# Reshaping a nanobody against a Pseudomonas DUF3077 protein

Our target was a DUF3077 domain-containing protein from Pseudomonas: MDDQASTVADTLELLHLKQVAIRAALEELSLWVSHRGSVHIHENVMAALAILDIHAEAISSGLERLRA

The starting nanobody, numbered sequentially along its chain: QVQLQESGGGLVQAGGSLRLSCAASGRTTNTASMGWFRKAPGKEREFVAAINLFTDITYYADSVKGRFAFSRDNAKNTVYLQMNSLKPEDTAVYYCVAGRGSLYYGPPDDPNYYWGQGTQVTVSS

A model of the two together, with the target as the first chain:
């Protein structure tokens, strides 16, 4: 039994959840900015968030393997 | 990938109540919001209610405020919509939605949002 491995997986999950919360907040602000007329800023933010979404899926896959 | 299963729909008389349930499974750690949309015949899908899964702040469409109440069971990855004082105009297919972003600005055309298959709610006069 590996207590260090379990602690690492728990810690990585918390970091992942923080990123998901931040990502959601950024999208909400970006939509608000878009509704006030700055559409190009919104588009640039969403492009960056799409990259984060790809990494979020890979992190989720890794977390599933760590806890298997 | 997140799978959503709705239940609790049905036929009810005006003034009655129903409780909808939506159970989420899969990679739920990638979602930041859950909510409900509805589609009536001849109308576009409309927002009903949603929750921010990190803050537990809930928000409602004006047409349902004071009649519908959103709640959540974290242990079961399940959200509920208590629908009271139902009116014939509440008749619709109700869809559970989960996603990475806000549901407030309408239904997203985005692969990062997951939809259930819908549950029919019919309110008779």
């Amino acid at each position: 039994m590996d207590d260090q491995a379990s602690t690492v997986a728990d810690t990585l999950e918390l970091l992942h959840l923080k990123q998901v919360a931040i990502r959601a907040a950024l999208e909400e602000l970006s939509l608000w900015v878009s509704h006030r007329g700055s559409v190009h800023i919104h588009e640039n933010v969403m492009a960056a968030l799409a990259i984060l979404d790809i990494h979020a899926e890979a992190i989720s896959s890794g977390l599933e393997r760590l806890r298997a | 990938q997140v799978q959503l299963q709705e239940s609790g729909g049905g036929l009810v008389q005006a003034g009655g109540s129903l409780r909808l349930s939506c159970a989420a499974s899969g990679r739920t750690t990638n979602t930041a919001s859950m909510g409900w949309f509805r589609k009536a015949p001849g109308k576009e899908r409309e927002f009903v209610a949603a929750i921010n899964l990190f803050t537990d702040i809930t928000y409602y469409a004006d047409s349902v405020k004071g009649r519908f109440a959103f709640s959540r069971d974290n242990a079961k990855n399940t959200v509920y919509l208590q629908m009271n004082s139902l009116k014939p105009e509440d008749t619709a297919v109700y869809y559970c939605v989960a996603g990475r972003g806000s549901l407030y600005y309408g239904p997203p055309d985005d692969p990062n949002y997951y939809w259930g298959q819908g549950t029919q709610v019919t309110v008779s006069s």

Every structure and outcome here was computed rather than measured, by comparing predicted interfaces.

## The CDR1 and CDR2 contacts

We began with N30H+T31A in the binder's CDR1, and predicted binding was reduced. N30 had hydrogen-bonded to target H16, E57 and S60, while T31 only grazed V20. The variant could not be placed reliably, perhaps because a histidine ring cannot reproduce the bonding geometry of a small amide.

Or so the old contacts suggested, since the step N30→H+T31→A altered both positions at once. The starting design remained our baseline, the best so far.

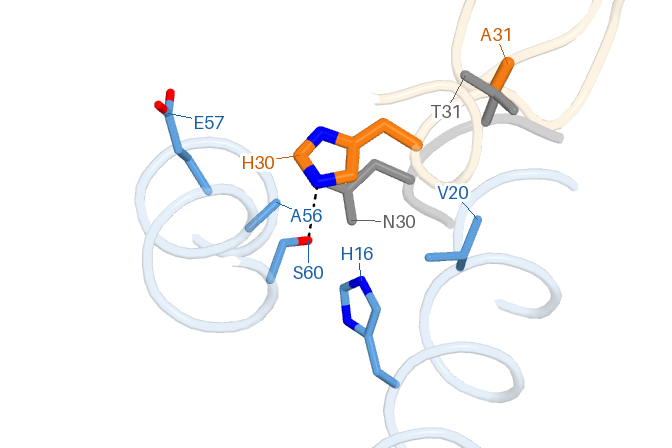
N30→H+T31→A near target H16, V20, E57 and S60, with old side chains gray, new ones orange and target residues blue. Only one of the repeated predictions is pictured each time, with dashes for its possible hydrogen bonds; the discussion ignores those that don't recur across predictions.

The next step, T29→V+F54→V, was computed to be unfavorable. Binder T29 had rested against target L17, and F54 in CDR2 had covered L17, V20 and A21. No dependable pose emerged. Valine is hydrophobic, but it may be too short to span that patch.

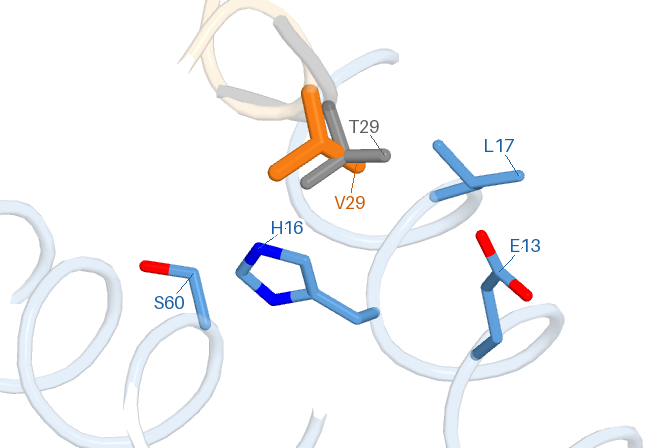
T29→V beside target H16, L17 and S60.

With F54→N+G101→F+Y113→P+Y114→R, predicted binding was greatly reduced. The binder gave up its ring over the hydrophobic patch and Y113's hydrogen bond to target E27. It also gained bulk at G101, close to target R23 and E27. With the pose uncertain, we could not separate these effects.

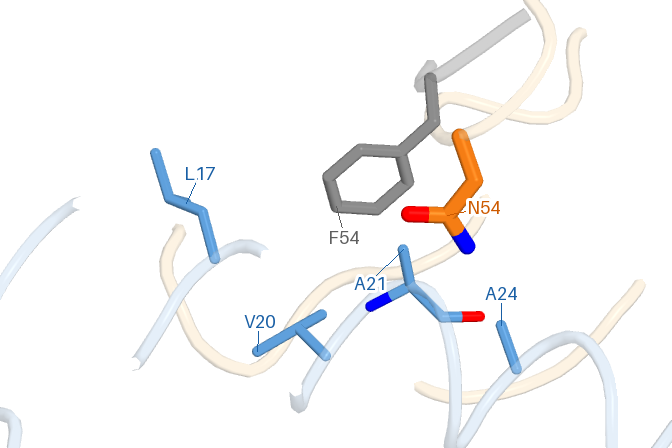
F54→N near target L17, V20 and A21, with the variant laid onto the earlier pose.

## The target's acidic side chains

Then came N30→S+R100→Q+Y104→R+Y105→R, which reduced predicted binding. In CDR3, R100 had formed salt bridges with target D53 and E57, which neutral glutamine cannot do. Y105 had lain against target L31 and H35, and serine shortened the binder's hydrogen-bonding side chain at 30. The model found no convincing arrangement.

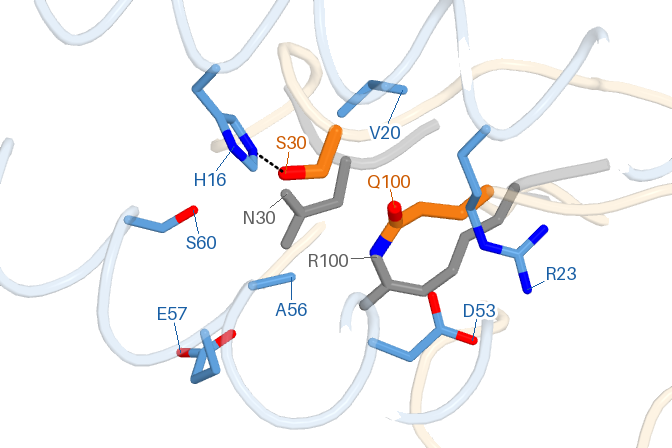
R100→Q+N30→S near target H16, D53, E57 and S60.

R100→Q+N112→K was also computed to be unfavorable. Binder N112 had only brushed target D53, so this step moved a positive charge from the salt-bridging position to a marginal one. The pose was unresolved, suggesting that a nearby lysine could not stand in for R100.

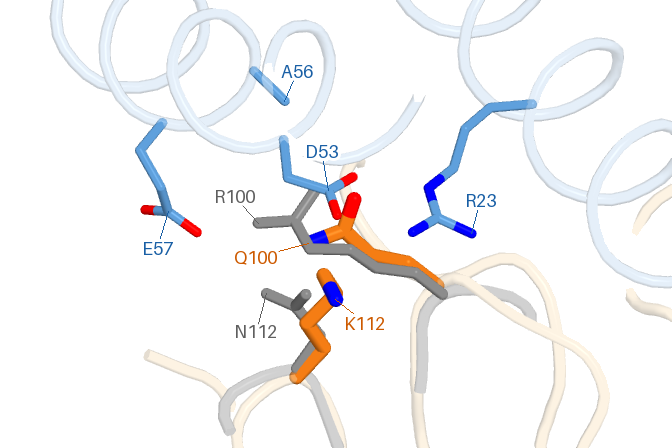
R100→Q+N112→K beside target R23, D53 and E57.

For F54→M+G101→Y, the computed effect was strongly unfavorable, with no trustworthy pose. Methionine kept binder position 54 hydrophobic but lacked the flat ring that had covered target L17, V20 and A21. Tyrosine at 101 may also have crowded target R23 and E27.

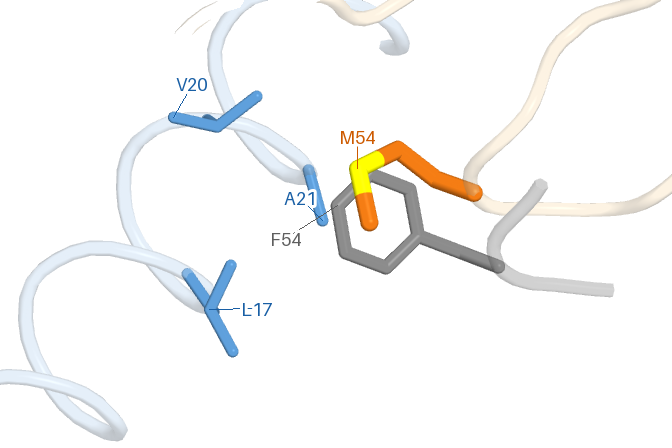
F54→M beside target L17, V20 and A21.

R27→Y+G101→S sharply reduced predicted binding and left the placement uncertain. Binder R27 had lain along target S60 and S61 and paired with E57 and E64, and tyrosine offered those acids no positive charge. Even serine at 101 may have mattered, if the loop needed glycine's backbone freedom.

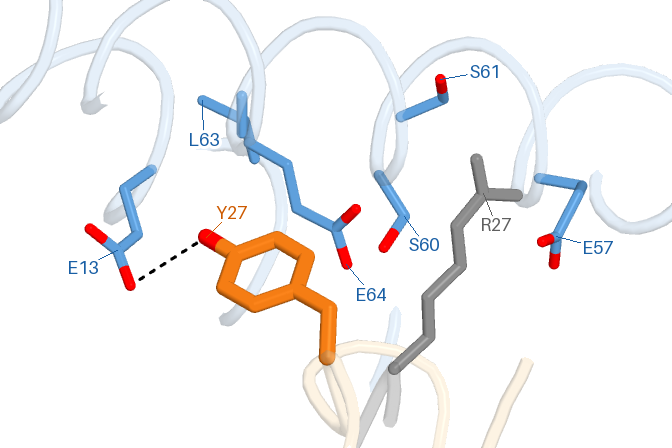
R27→Y near target E57, S60, S61 and E64.

We came next to S102→R+D110→N, and predicted binding was improved. Binder S102 had simply leaned on target E28; arginine kept that contact and added a salt bridge. Neither residue at 110 touched the target steadily, though removing a negative charge may have suited this acidic surface. Binder Y113 lost its hydrogen bond to target E27. Both changes entered the baseline.

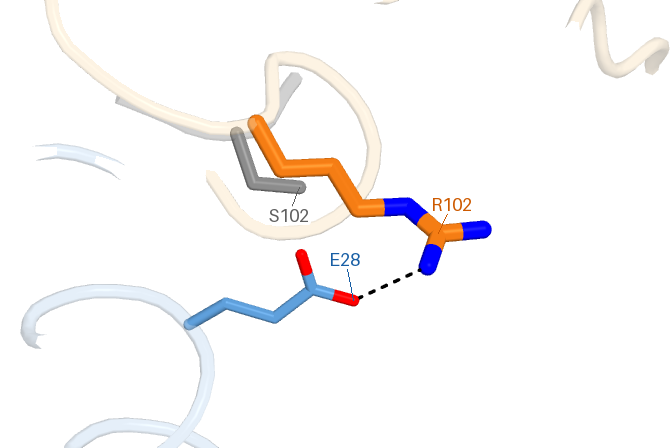
S102→R beside target E28.

On that baseline, R27→S+N30→G+Y105→R+N112→L was computed to be very unfavorable, and no clear pose survived. Binder Y105 no longer had a steady contact, and N112 was peripheral. The likelier cost lay in CDR1, which lost both the charge facing target E57 and E64 and the amide bonding to H16, E57 and S60.

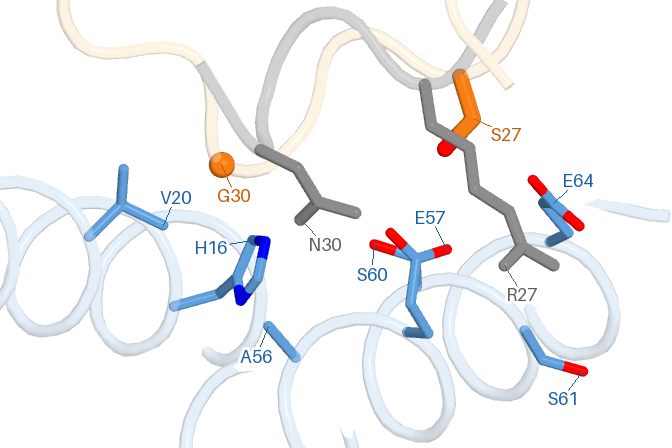
R27→S+N30→G near target H16, E57, S60 and E64, with the variant laid onto the earlier pose.

T29→I+N30→S+R100→N+N112→K brought a large reduction in predicted binding. Isoleucine might still have met target L17, but the binder's N30 amide and R100 charge were both gone. The variant could not be positioned with confidence, and once again lysine at 112 did not rescue a design lacking R100.

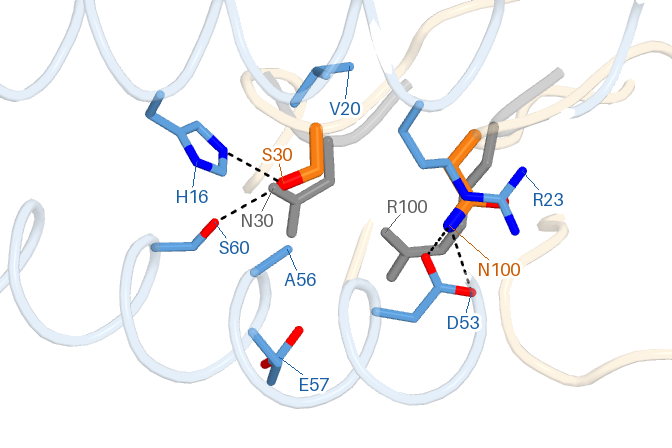
R100→N+N30→S near target H16, D53, E57 and S60.

## CDR3 along target E28, L31 and H35

After Y59→H+Y105→N, predicted binding was essentially unchanged. Neither binder position held a steady contact before or after. Nearby, binder R102 traded its salt bridge with target E28 for contact with L31, while Y104 gained a hydrogen bond to E28. Those shifts may have balanced out, and the baseline stayed.

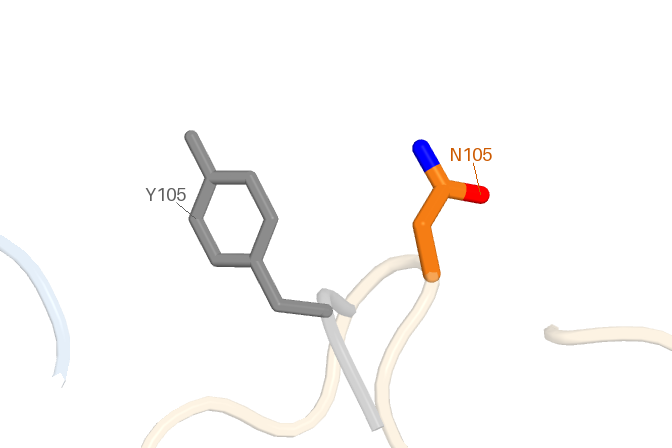
Y105→N, with the old binder laid onto the new pose and no target residue close enough to draw.

R102→S+Y105→N was computed to be strongly unfavorable. Returning binder position 102 to serine removed the charge paired with target E28, while the tyrosine at 105 had no steady contact to lose. The model could not settle on a pose, so the cause stayed uncertain.

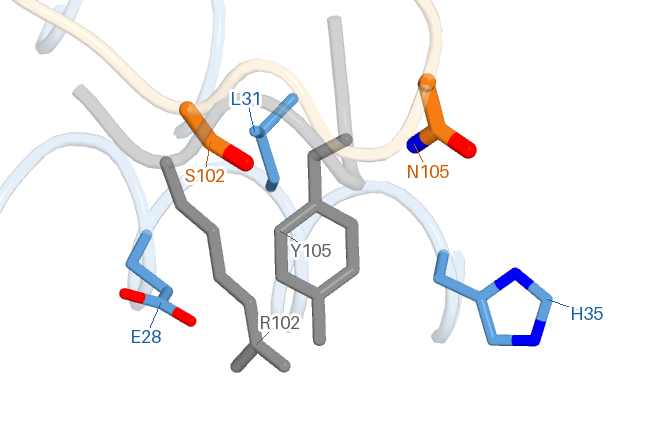
R102→S+Y105→N near target E28, L31 and H35.

With Y59→H+R102→S+Y105→N+Y113→N, predicted binding was greatly improved. Binder N105 now hydrogen-bonded to the backbone of target E28, rested on L31 and used its own backbone to bond to H35. S102 kept contact with target E28 without a salt bridge, and H59 just reached it. In CDR1, T29 left target L17 for hydrogen bonds to H16 and S60, and N30 met A56.

Notice that this step differed from the previous one only by Y59→H+Y113→N, yet position 113 had no steady contact before or after. Perhaps the combination let CDR3 settle differently, but the contacts alone did not explain the reversal. All four changes went into the baseline.

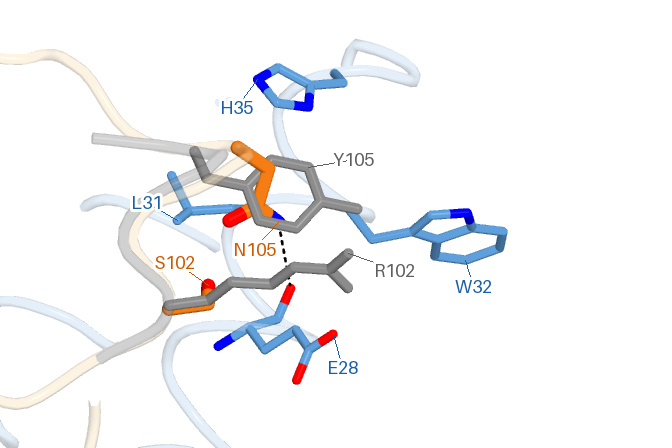
Y105→N+R102→S beside target E28, L31, W32 and H35.

## Across the three loops

R27→S+F54→I+S102→H+N105→H greatly reduced predicted binding. Binder S27 merely skimmed target S60 and E64, with no salt bridges, and I54 reached only A21. H102 added contact with target L31, but H105 lay against H35 without the asparagine's hydrogen bonds. Binder N110 also lost the hydrogen bond it made to target E27 in this baseline. All three loops had given something up.

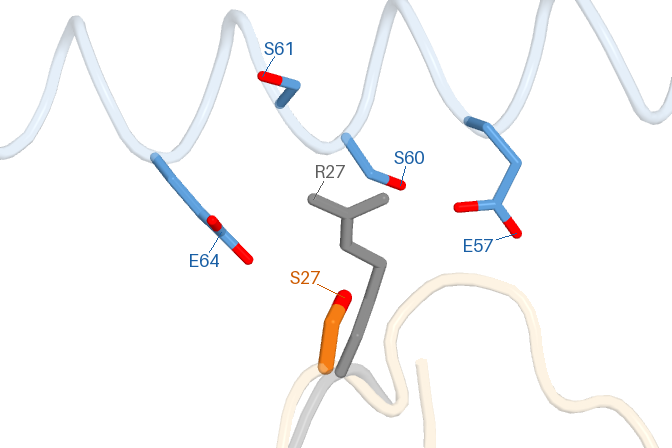
R27→S near target E57, S60, S61 and E64.

Next was S102→Y+N112→L, computed to be highly unfavorable. On paper it gained contacts: binder Y102 reached target A24 as well as E28, L112 lay against D53, and R100 bonded to the D53 backbone. But the bond from binder N110 to target E27 disappeared. Hydrophobic bulk against carboxylates may have been a poor exchange, since those groups favor water or polar partners.

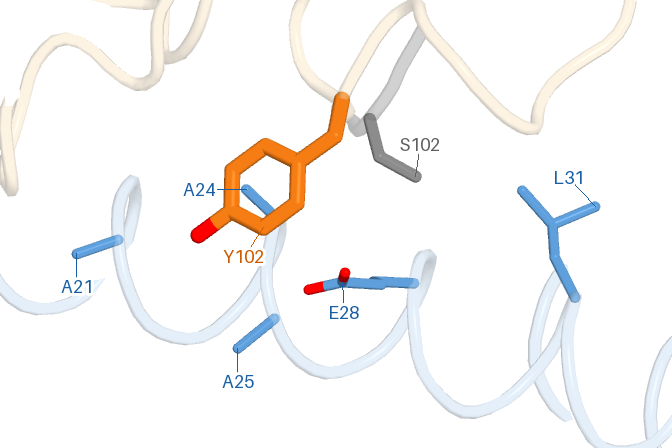
S102→Y beside target A24, E28 and L31.

For R100→L+S102→N, predicted binding was again much reduced. Binder L100 touched target V20, R23 and D53 and made a backbone hydrogen bond to R23, but the salt bridges to D53 and E57 were gone. N102 shifted from target E28 toward E27 and L31. Binder F54 lost target L17, and N110 lost its bond to E27. The new contacts, including small gains in CDR1, apparently could not compensate.

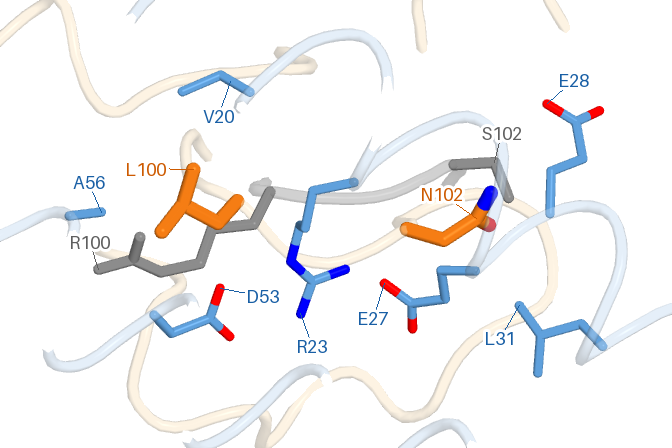
R100→L+S102→N near target R23, E27, L31 and D53.

The computed effect of F54→I+N110→R was unfavorable. Binder R110 made a salt bridge with target E27 in place of a hydrogen bond, and N112 gained a bond to D53. However, I54 again held only A21, leaving L17 and V20, and binder T29 lost its bonds to target H16 and S60. Those losses probably outweighed the new charge pair.

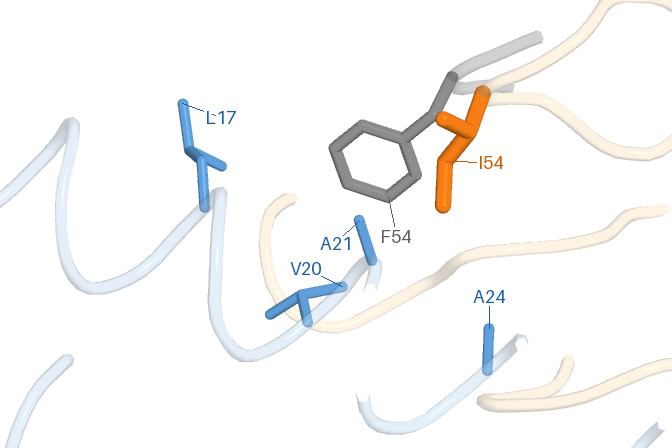
F54→I beside target L17, V20 and A21.

G101→F+Y104→R+N105→Y+N110→L reduced predicted binding severely, leaving no reliable pose. It replaced binder Y104 and N105, which had bonded to target E28, and N110, which had bonded to E27. It also put a ring where glycine had sat near target R23, A24 and E27. Crowding and lost hydrogen bonds could both have contributed.

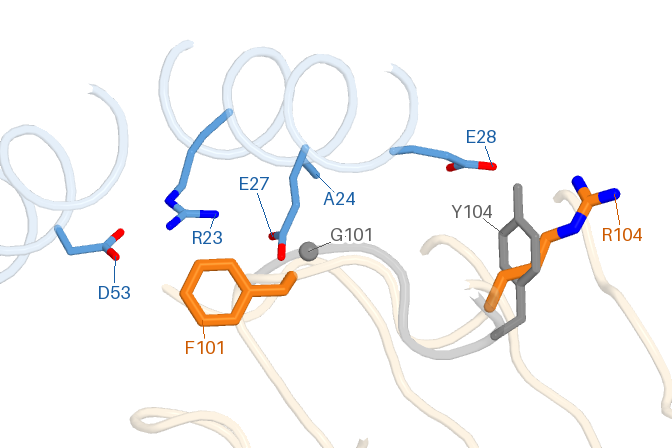
G101→F+Y104→R near target R23, A24, E27 and E28.

The best design overall therefore carried Y59→H+Y105→N+D110→N+Y113→N, with position 102 back at serine. Its predicted binding was greatly improved over the start, though the modelled interface was only moderately confident.

Its sequence: QVQLQESGGGLVQAGGSLRLSCAASGRTTNTASMGWFRKAPGKEREFVAAINLFTDITHYADSVKGRFAFSRDNAKNTVYLQMNSLKPEDTAVYYCVAGRGSLYNGPPDNPNNYWGQGTQVTVSS

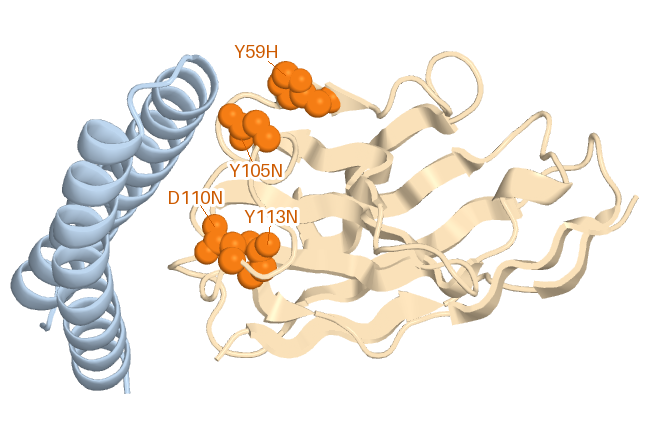
The final complex, with the target pale blue, the binder pale orange and side chains that differ from the start as orange spheres.

## What this target wants

Every step combined changes, so these preferences are inferences. The predictions favored a binder with arginine at 27, facing target E57 and E64, and at 100, facing D53 and E57. They favored T29 and N30 as hydrogen-bonding partners for target H16 and S60, and a broad ring, F54, over L17, V20 and A21.

Along CDR3, they favored neutral polar side chains: S102, Y104 and N105 around target E28, with N105 extending to L31 and H35, and N110 at E27. N105 paid off only in the design that also carried H59, S102 and N113.

The predictions argued against removing the arginine at 27 or 100, giving up the ring at 54, replacing G101, or setting hydrophobic bulk against the target's acids. An added salt bridge or extra packing did not guarantee improved predicted binding.